Side-chain swaps in a nanobody designed against Cas2

The target was the CRISPR-associated endonuclease Cas2 from Gluconobacter.

Target sequence: MTSWIVSYDLRNAEGSQDYQPLWDYLKAHGAHRVQKSLWFLASPLSAKDLTKMLQSLIHPKDRILVAELVTNSWWVNAMPGTNDWVKANPPSR

Starting nanobody, numbered sequentially rather than by an antibody scheme: EVQLQASGGGLVQAGGSLRLSCAASGSFLSLLIRAWYRQSPGKERELVAKSQSRFLSYADSVKGRFTISNDAAKNTVDLQMNSLKPEDTAVYYCNALVLAREDGTLVVAEVWGQGTQVTVSS

Co-folded model of the target and the binder:
Amino acid sequence: MTSWIVSYDLRNAEGSQDYQPLWDYLKAHGAHRVQKSLWFLASPLSAKDLTKMLQSLIHPKDRILVAELVTNSWWVNAMPGTNDWVKANPPSR
Amino acid sequence: EVQLQASGGGLVQAGGSLRLSCAASGSFLSLLIRAWYRQSPGKERELVAKSQSRFLSYADSVKGRFTISNDAAKNTVDLQMNSLKPEDTAVYYCNALVLAREDGTLVVAEVWGQGTQVTVSS
């Protein structure tokens, strides 16, 4: 299990039913919303394969980025529960 | 470990219809993206239709004539081809992006089926 940062730009409104598969995936895998379009997610997939997995749930022209969450990371005014999530899903390096 | 089997090709006169079917079998967790490609002799393989999440896309040359559809219960993806033209003559290939395990490791892999010939006579 690796902790990932996931960020996206979606061309349709987030309230659209078009993105329900993405929200269902994030919820089912215990993802935590840190900012409006940025989540922390624990996954055994590689960065490449996780990107392909998540990209498959959105519009072909939407933007998505996956990066490893490492111990040398910092945030200010993240959404509530962020520190608890990282404690439960600590960076591996 | 994942196999795609395409079927439904054949010979048809211009203006006719065919329905291609692609069935996935083997060891996989889910199909993530499903697509049909085609290739004419001496040309590069081209995307015909793609189903990605709730989004469908088509090559300009087939819009309004071809329809991609999925059956999650049967793990199939079909291509309904109407108003066929001689220029639609090609080998048609199904393609999928799949979530699977390889030796215990979770991976995302692209899989190709064997082609099915479609010939449209004038």
């Amino acid at each position: 299990m690796t902790s990932w940062i996931v960020s996206y730009d979606l061309r349709n409104a987030e309230g659209s039913q078009d993105y329900q598969p993405l929200w269902d995936y994030l919820k089912a895998h215990g993802a935590h919303r840190v900012q409006k379009s940025l989540w922390f997610l624990a996954s055994p997939l590689s960065a490449k394969d996780l990107t392909k997995m998540l990209q498959s749930l959105i519009h072909p022209k939407d933007r998505i980025l996956v990066a490893e969450l490492v111990t040398n990371s910092w945030w200010v005014n993240a959404m509530p529960g962020t520190n608890d999530w990282v404690k439960a899903n600590p960076p591996s390096r | 470990e994942v196999q795609l089997q395409a079927s439904g090709g054949g010979l048809v006169q211009a203006g006719g219809s065919l329905r291609l079917s692609c069935a996935a079998s083997g060891s996989f967790l889910s199909l993530l993206i499903r697509a049909w490609y085609r290739q004419s002799p001496g040309k590069e393989r081209e995307l015909v239709a793609k189903s990605q999440s709730r989004f469908l896309s088509y090559a300009d040359s087939v819009k309004g004539r071809f329809t991609i559809s999925n059956d999650a219960a049967k793990n199939t993806v079909d291509l309904q081809m109407n108003s066929l033209k001689p220029e639609d003559t090609a080998v048609y290939y199904c393609n999928a992006l799949v979530l699977a395990r390889e030796d215990g490791t979770l991976v995302v892999a692209e899989v190709w089926g064997q082609g099915t010939q479609v010939t449209v006579s004038s």

All structures and changes in binding described here were computed predictions, not laboratory measurements.

The first trial made the swap E102R in the binder's CDR3, where Glu102 had no lasting contact with the target. Predicted binding was essentially unchanged, and the starting nanobody remained the working design. Arg102 found no partner either, which probably explains why reversing the charge mattered so little.

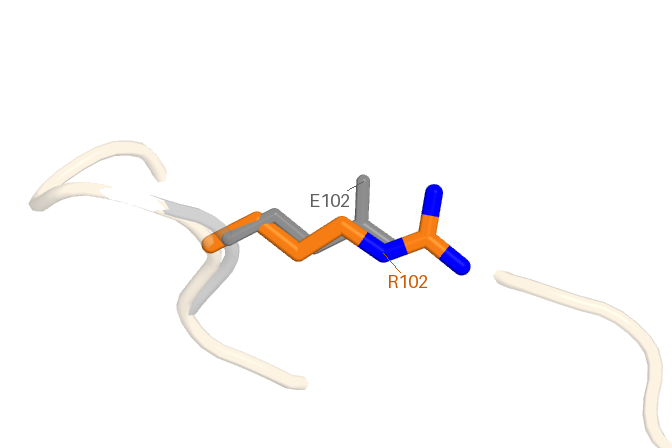
E102R, with the old side chain in gray and the new in orange; target residues, blue in these close-ups, are too distant to appear here. Throughout, dashed lines are the polar contacts of just the one model drawn; some don't hold up in repeat predictions, and the text doesn't count them.

Next came S53H in CDR2. The binder's Ser53 made a main-chain hydrogen bond with target Ser56, and both packed against target Leu57 and hydrogen-bonded to its backbone. Predicted affinity was lower, and the swap was dropped. His53 lay against target Pro21 and Leu57 without those bonds, while the binder's neighboring Gln52 and Arg54 also lost contacts. The imidazole ring may have been too bulky for this part of the loop to settle against the target.

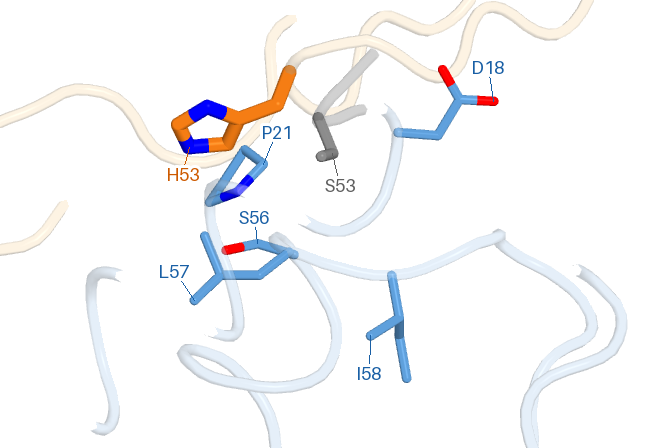
S53H beside target Pro21, Ser56 and Leu57.

The third trial, S53P, replaced the same serine next to target Ser56 and Leu57. Predicted binding was improved, and this became the working design. Pro53 only grazed target Pro21, Ser56 and Leu57, so the serine's hydrogen bonds were evidently dispensable. The binder's Gln52 traded some of its contacts for a hydrogen bond to the backbone of target Ser56, and binder Leu99 came against target Met53. Proline is compact and restricts the main chain, so it may have held CDR2 in a shape that suited this surface.

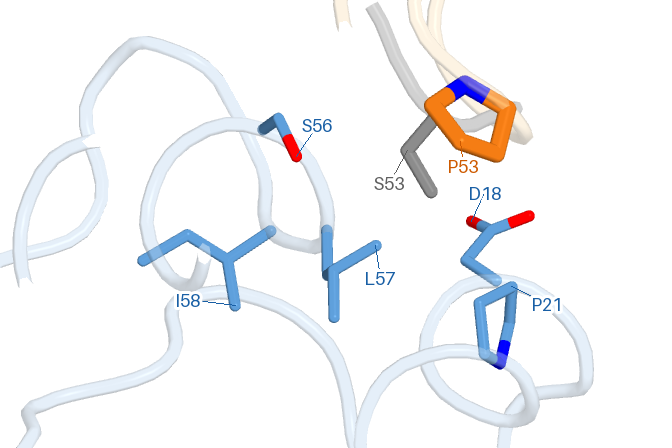
S53P with target Pro21, Ser56 and Leu57 nearby.

The fourth trial combined Q52M, P53S and F55W. The binder's Gln52 hydrogen-bonded to the backbone of target Gln55, Ser56 and Ile58, Pro53 sat lightly alongside, and Phe55 covered target Asp18, Tyr19, Ile58, His59 and Pro60. Predicted binding was greatly reduced, and none of the swaps was kept. The complex was too uncertain for its contacts to be read. Methionine lacks glutamine's hydrogen-bonding amide and the helpful proline was gone, either of which could have contributed.

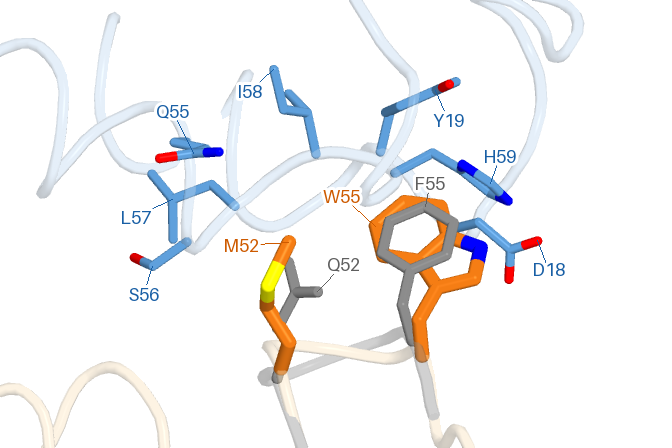
F55W and Q52M among target Asp18, Tyr19 and Gln55 through His59.

In the fifth trial, F55W was combined with S57T, R101Y and E102R. The binder's Phe55 occupied the patch around target Tyr19 and His59, its Ser57 brushed target Pro60, and its Arg101 and Glu102 had no steady partners. The set was predicted to be beneficial, and all four swaps entered the working design. Trp55 kept the phenylalanine's contacts and also reached target Leu57, while Thr57 still only brushed Pro60 and the new CDR3 residues stayed free. The larger indole plausibly covered the patch better, although no variant isolated its effect. Its presence here also suggested that the previous loss owed more to Q52M or P53S.

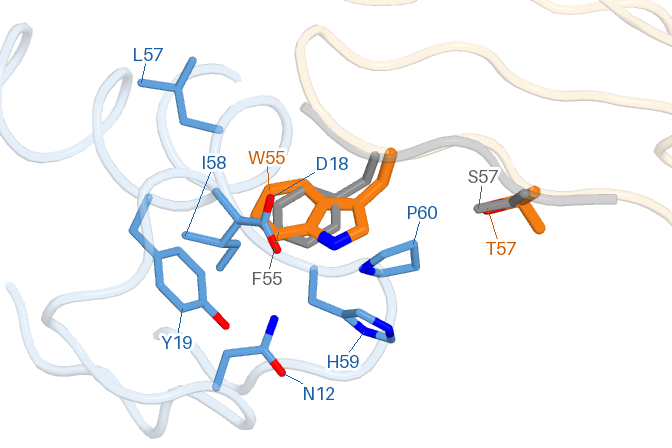
F55W and S57T with target Asp18, Tyr19 and Leu57 through Pro60.

The sixth trial, D103G, removed a CDR3 carboxylate that had no regular contact with the target. The swap was predicted to be neutral and was not carried forward. Gly103 was likewise unengaged, and although binder Leu97 lost its packing against target Lys52, this had no evident cost.

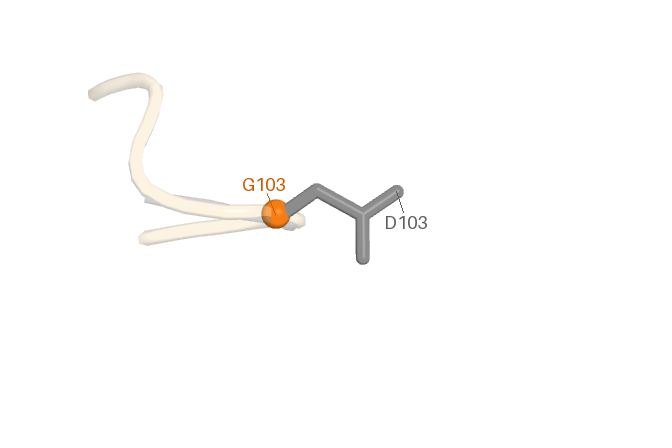
D103G, with no target residue near enough to be shown.

V108F followed in the seventh trial. The binder's Val108 rested against target Asp49 and Lys52, on a helix, and its backbone hydrogen-bonded to Asp49. Predicted affinity was far lower, so valine stayed. The variant could not be placed reliably on the target. With the main chain held so close to the helix, there was probably room for a small branched side chain but not for a phenyl ring.

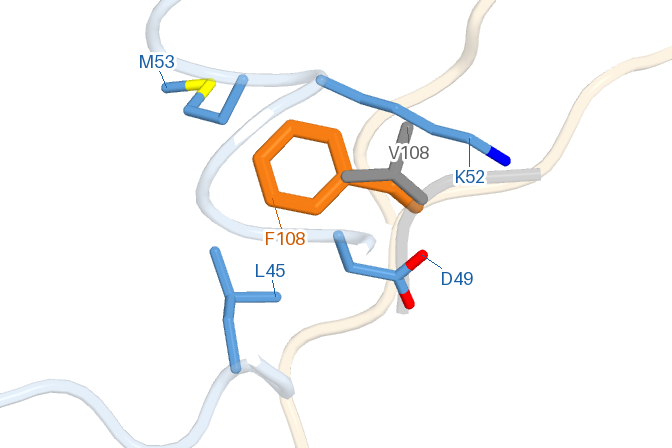
V108F laid onto the earlier design's pose, beside target Leu45, Asp49, Lys52 and Met53.

The eighth trial changed three binder leucines through L32Y, L99I and L106A. Leu32 in CDR1 contacted target Met53, Leu99 skimmed target Leu45 and Met53, and Leu106 leaned on Leu45. Together the swaps were predicted to be very harmful and were discarded. No dependable binding geometry emerged. A larger residue at position 32 and a smaller one at 106 could both have spoiled the hydrophobic fit, but the three effects could not be separated.

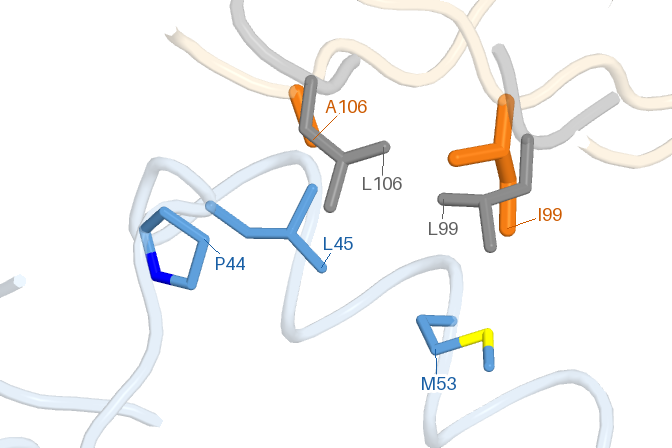
L106A and L99I superimposed on the earlier pose, near target Pro44, Leu45 and Met53.

L29I, P53N, L97E and T105D made up the ninth trial. Binder Leu29 and Thr105 had no stable contacts, Pro53 lightly touched target Ser56 and Leu57, and Leu97 lay along target Lys52. Predicted binding was sharply reduced, leaving the working design as it was. Asn53 met target Pro21, but Glu97 hardly reached Lys52 despite their opposite charges. Binder Gln52 lost its hydrogen bond to the backbone of target Ser56, and binder Arg54 left Pro21 while gaining a salt bridge to target Asp18. Losing the proline's restraint or the leucine's packing may have outweighed that new charge pair.

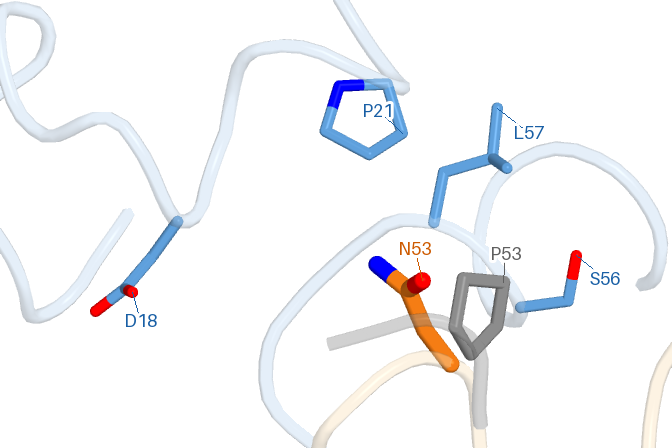
P53N amid target Asp18, Pro21, Ser56 and Leu57.

The tenth trial brought together I33N, W55T, L97Q and V108F. On the binder, Ile33 touched target Ser56, Trp55 covered the patch around target Tyr19, Leu97 met target Lys52, and Val108 sat against target Asp49 and Lys52. The combination was predicted to be strongly deleterious and was set aside. It gave no trustworthy model of the complex. V108F had caused a large loss by itself, so little could be concluded about the other three swaps, though each removed nonpolar surface from the interface.

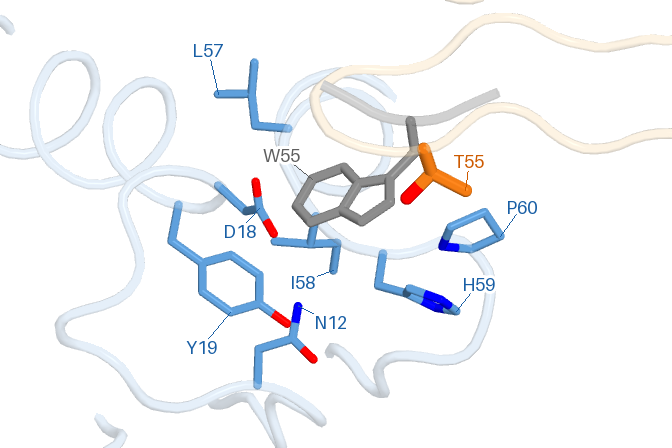
W55T placed on the earlier pose, with target Asp18, Tyr19 and Leu57 through Pro60.

The eleventh trial made the single swap T105E, at a CDR3 threonine with no persistent target contact. It was predicted to be harmless but offered no gain, so threonine was retained. Glu105 also stayed clear of the target, presumably leaving its charge in solvent.

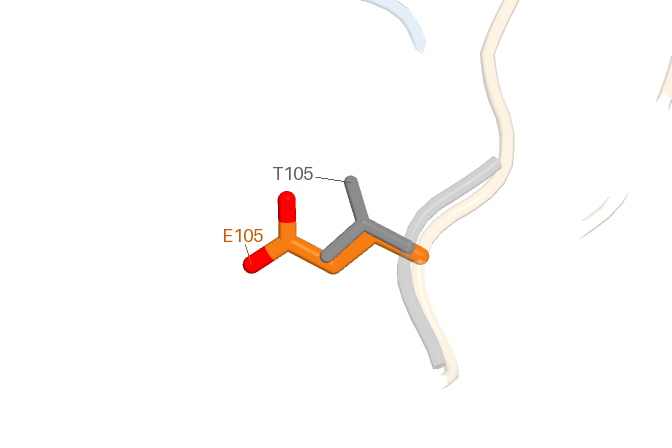
T105E, with no target residue within drawing distance.

In the twelfth trial the swaps were Q52E, W55Y and L97V. Binder Gln52 bonded to the target backbone at Gln55, Ser56 and Ile58, Trp55 lay on the adjacent patch, and Leu97 contacted target Lys52. Predicted affinity was much lower, and the set was rejected. The binder's position was too uncertain to interpret. One possible cause is that charged glutamate, although shaped like glutamine, cannot donate hydrogen bonds to backbone carbonyls; the smaller side chains at 55 and 97 may also have mattered.

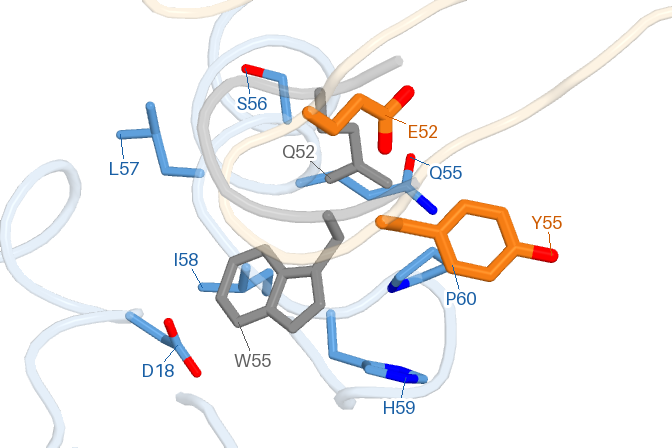
W55Y and Q52E alongside target Asp18 and Gln55 through Pro60.

The thirteenth trial, T57Q, replaced a binder threonine that only just reached target Pro60. Predicted binding was reduced, and the working design kept Thr57. Gln57 actually packed more fully against Pro60, so the contacts did not explain the loss.

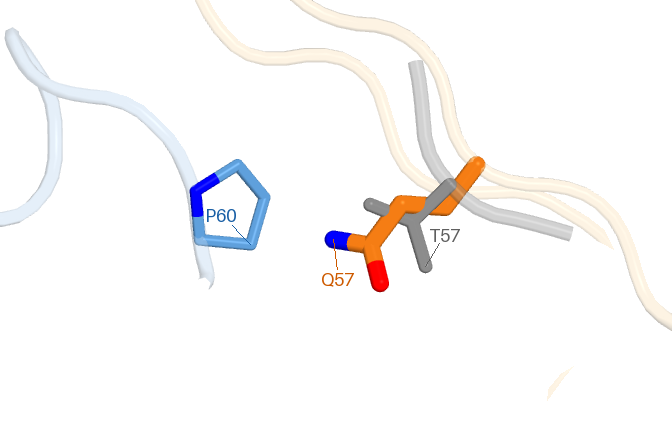
T57Q next to target Pro60.

L106D, the fourteenth trial, altered the CDR3 leucine that rested on target Leu45. This swap was predicted to be harmful and was not adopted. Asp106 kept only a marginal contact with Leu45. A short, charged side chain is costly to withdraw from water and was probably a poor partner for that nonpolar surface.

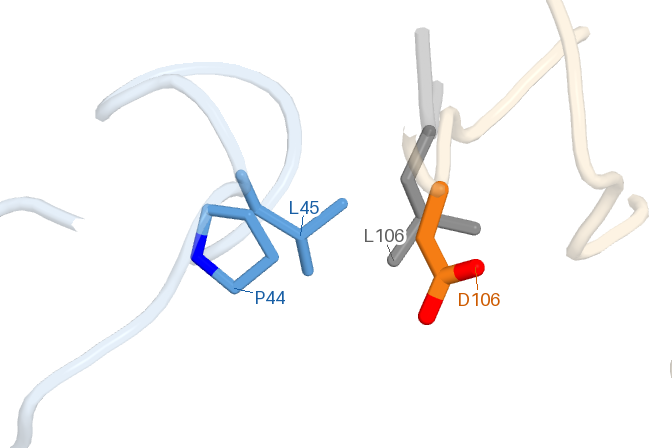
L106D opposite target Pro44 and Leu45.

The fifteenth trial introduced L99E, A100L and E110Y in CDR3. Binder Leu99 made glancing contact with target Leu45 and Met53, whereas Ala100 and Glu110 had no consistent partners. Predicted affinity was higher, and all three swaps joined the working design. Glu99 packed against target Met53, while Leu100 and Tyr110 remained unengaged. Elsewhere, binder Pro53 settled onto target Pro21, and binder Val108 gained packing with target Leu45 and a backbone hydrogen bond to target Lys52. The benefit may therefore have been indirect, through better seating of the loops, and it could not be assigned to any one swap.

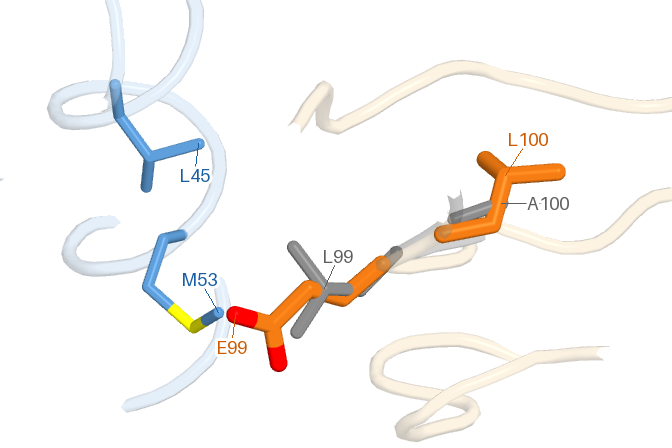
L99E and A100L with target Leu45 and Met53.

The sixteenth trial combined Q52Y, P53L, R54Y and L106M. Binder Gln52 held its hydrogen bonds to the target backbone, Pro53 touched target Pro21, and Leu106 lay against target Pro44 and Leu45. Binder Arg54 bonded to the backbone of target Gln17 and packed against Asp18 and Pro21. Predicted binding was severely reduced, and the swaps were dropped. No convincing bound arrangement was found. Rebuilding three consecutive CDR2 residues probably disturbed both the loop's shape and its hydrogen bonding, though a contribution from L106M could not be excluded.

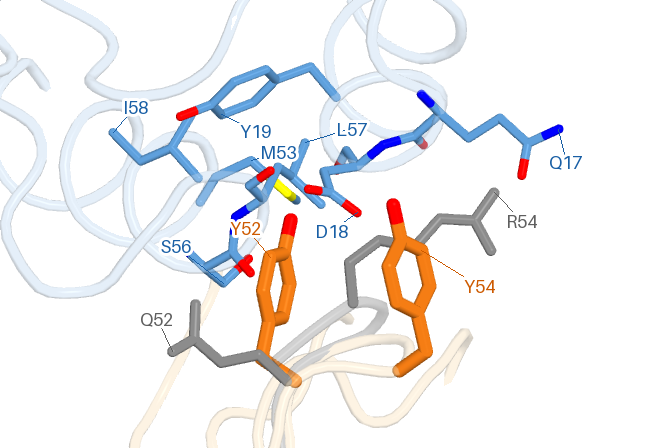
Q52Y and R54Y overlaid on the earlier pose, near target Gln17, Asp18, Tyr19, Ser56 and Ile58.

The best design overall was the one from the fifteenth trial, with predicted binding greatly improved over the start. It carried S53P, F55W, S57T, L99E, A100L, R101Y, E102R and E110Y, and its interface was modelled with confidence.

Final sequence: EVQLQASGGGLVQAGGSLRLSCAASGSFLSLLIRAWYRQSPGKERELVAKSQPRWLTYADSVKGRFTISNDAAKNTVDLQMNSLKPEDTAVYYCNALVELYRDGTLVVAYVWGQGTQVTVSS

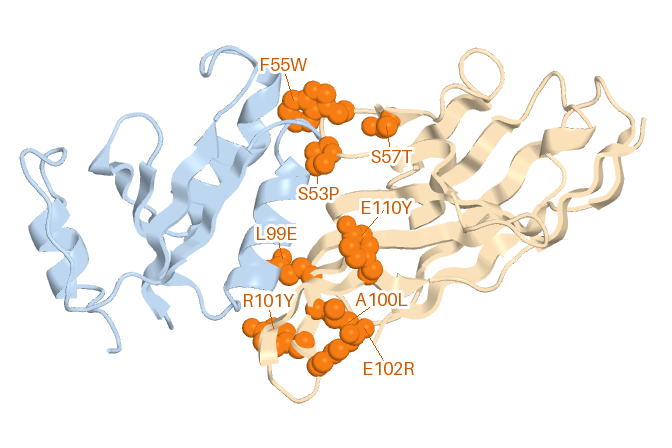
The whole final complex, with the target in pale blue, the binder in pale orange and side chains that differ from the start as orange spheres.

Against this target, the predictions favored a binder anchored through CDR2 positions 52 to 55. That meant glutamine at 52 to hydrogen-bond to the backbone of target Gln55, Ser56 and Ile58, a compact proline at 53 beside target Pro21, and arginine at 54 reaching target Gln17 and Asp18. Position 55 suited a large aromatic, tryptophan in the best design, over target Asp18, Tyr19 and Ile58 through Pro60. Of these preferences, only proline was supported by a single swap.

The rest of the favored interface was largely aliphatic: binder Leu32 on target Met53, Ile33 on target Ser56, Leu97 along target Lys52, Leu106 on target Pro44 and Leu45, and a small Val108 whose backbone bonded to target Asp49 and Lys52. Glutamate was accommodated at binder position 99 against target Met53, while single swaps at the non-contacting positions 102, 103 and 105 made little difference. The predictions argued directly against histidine at binder position 53, glutamine at 57, aspartate at 106 and especially phenylalanine at 108. Less directly, they argued against replacing Gln52 or changing several well-packed interface residues at once.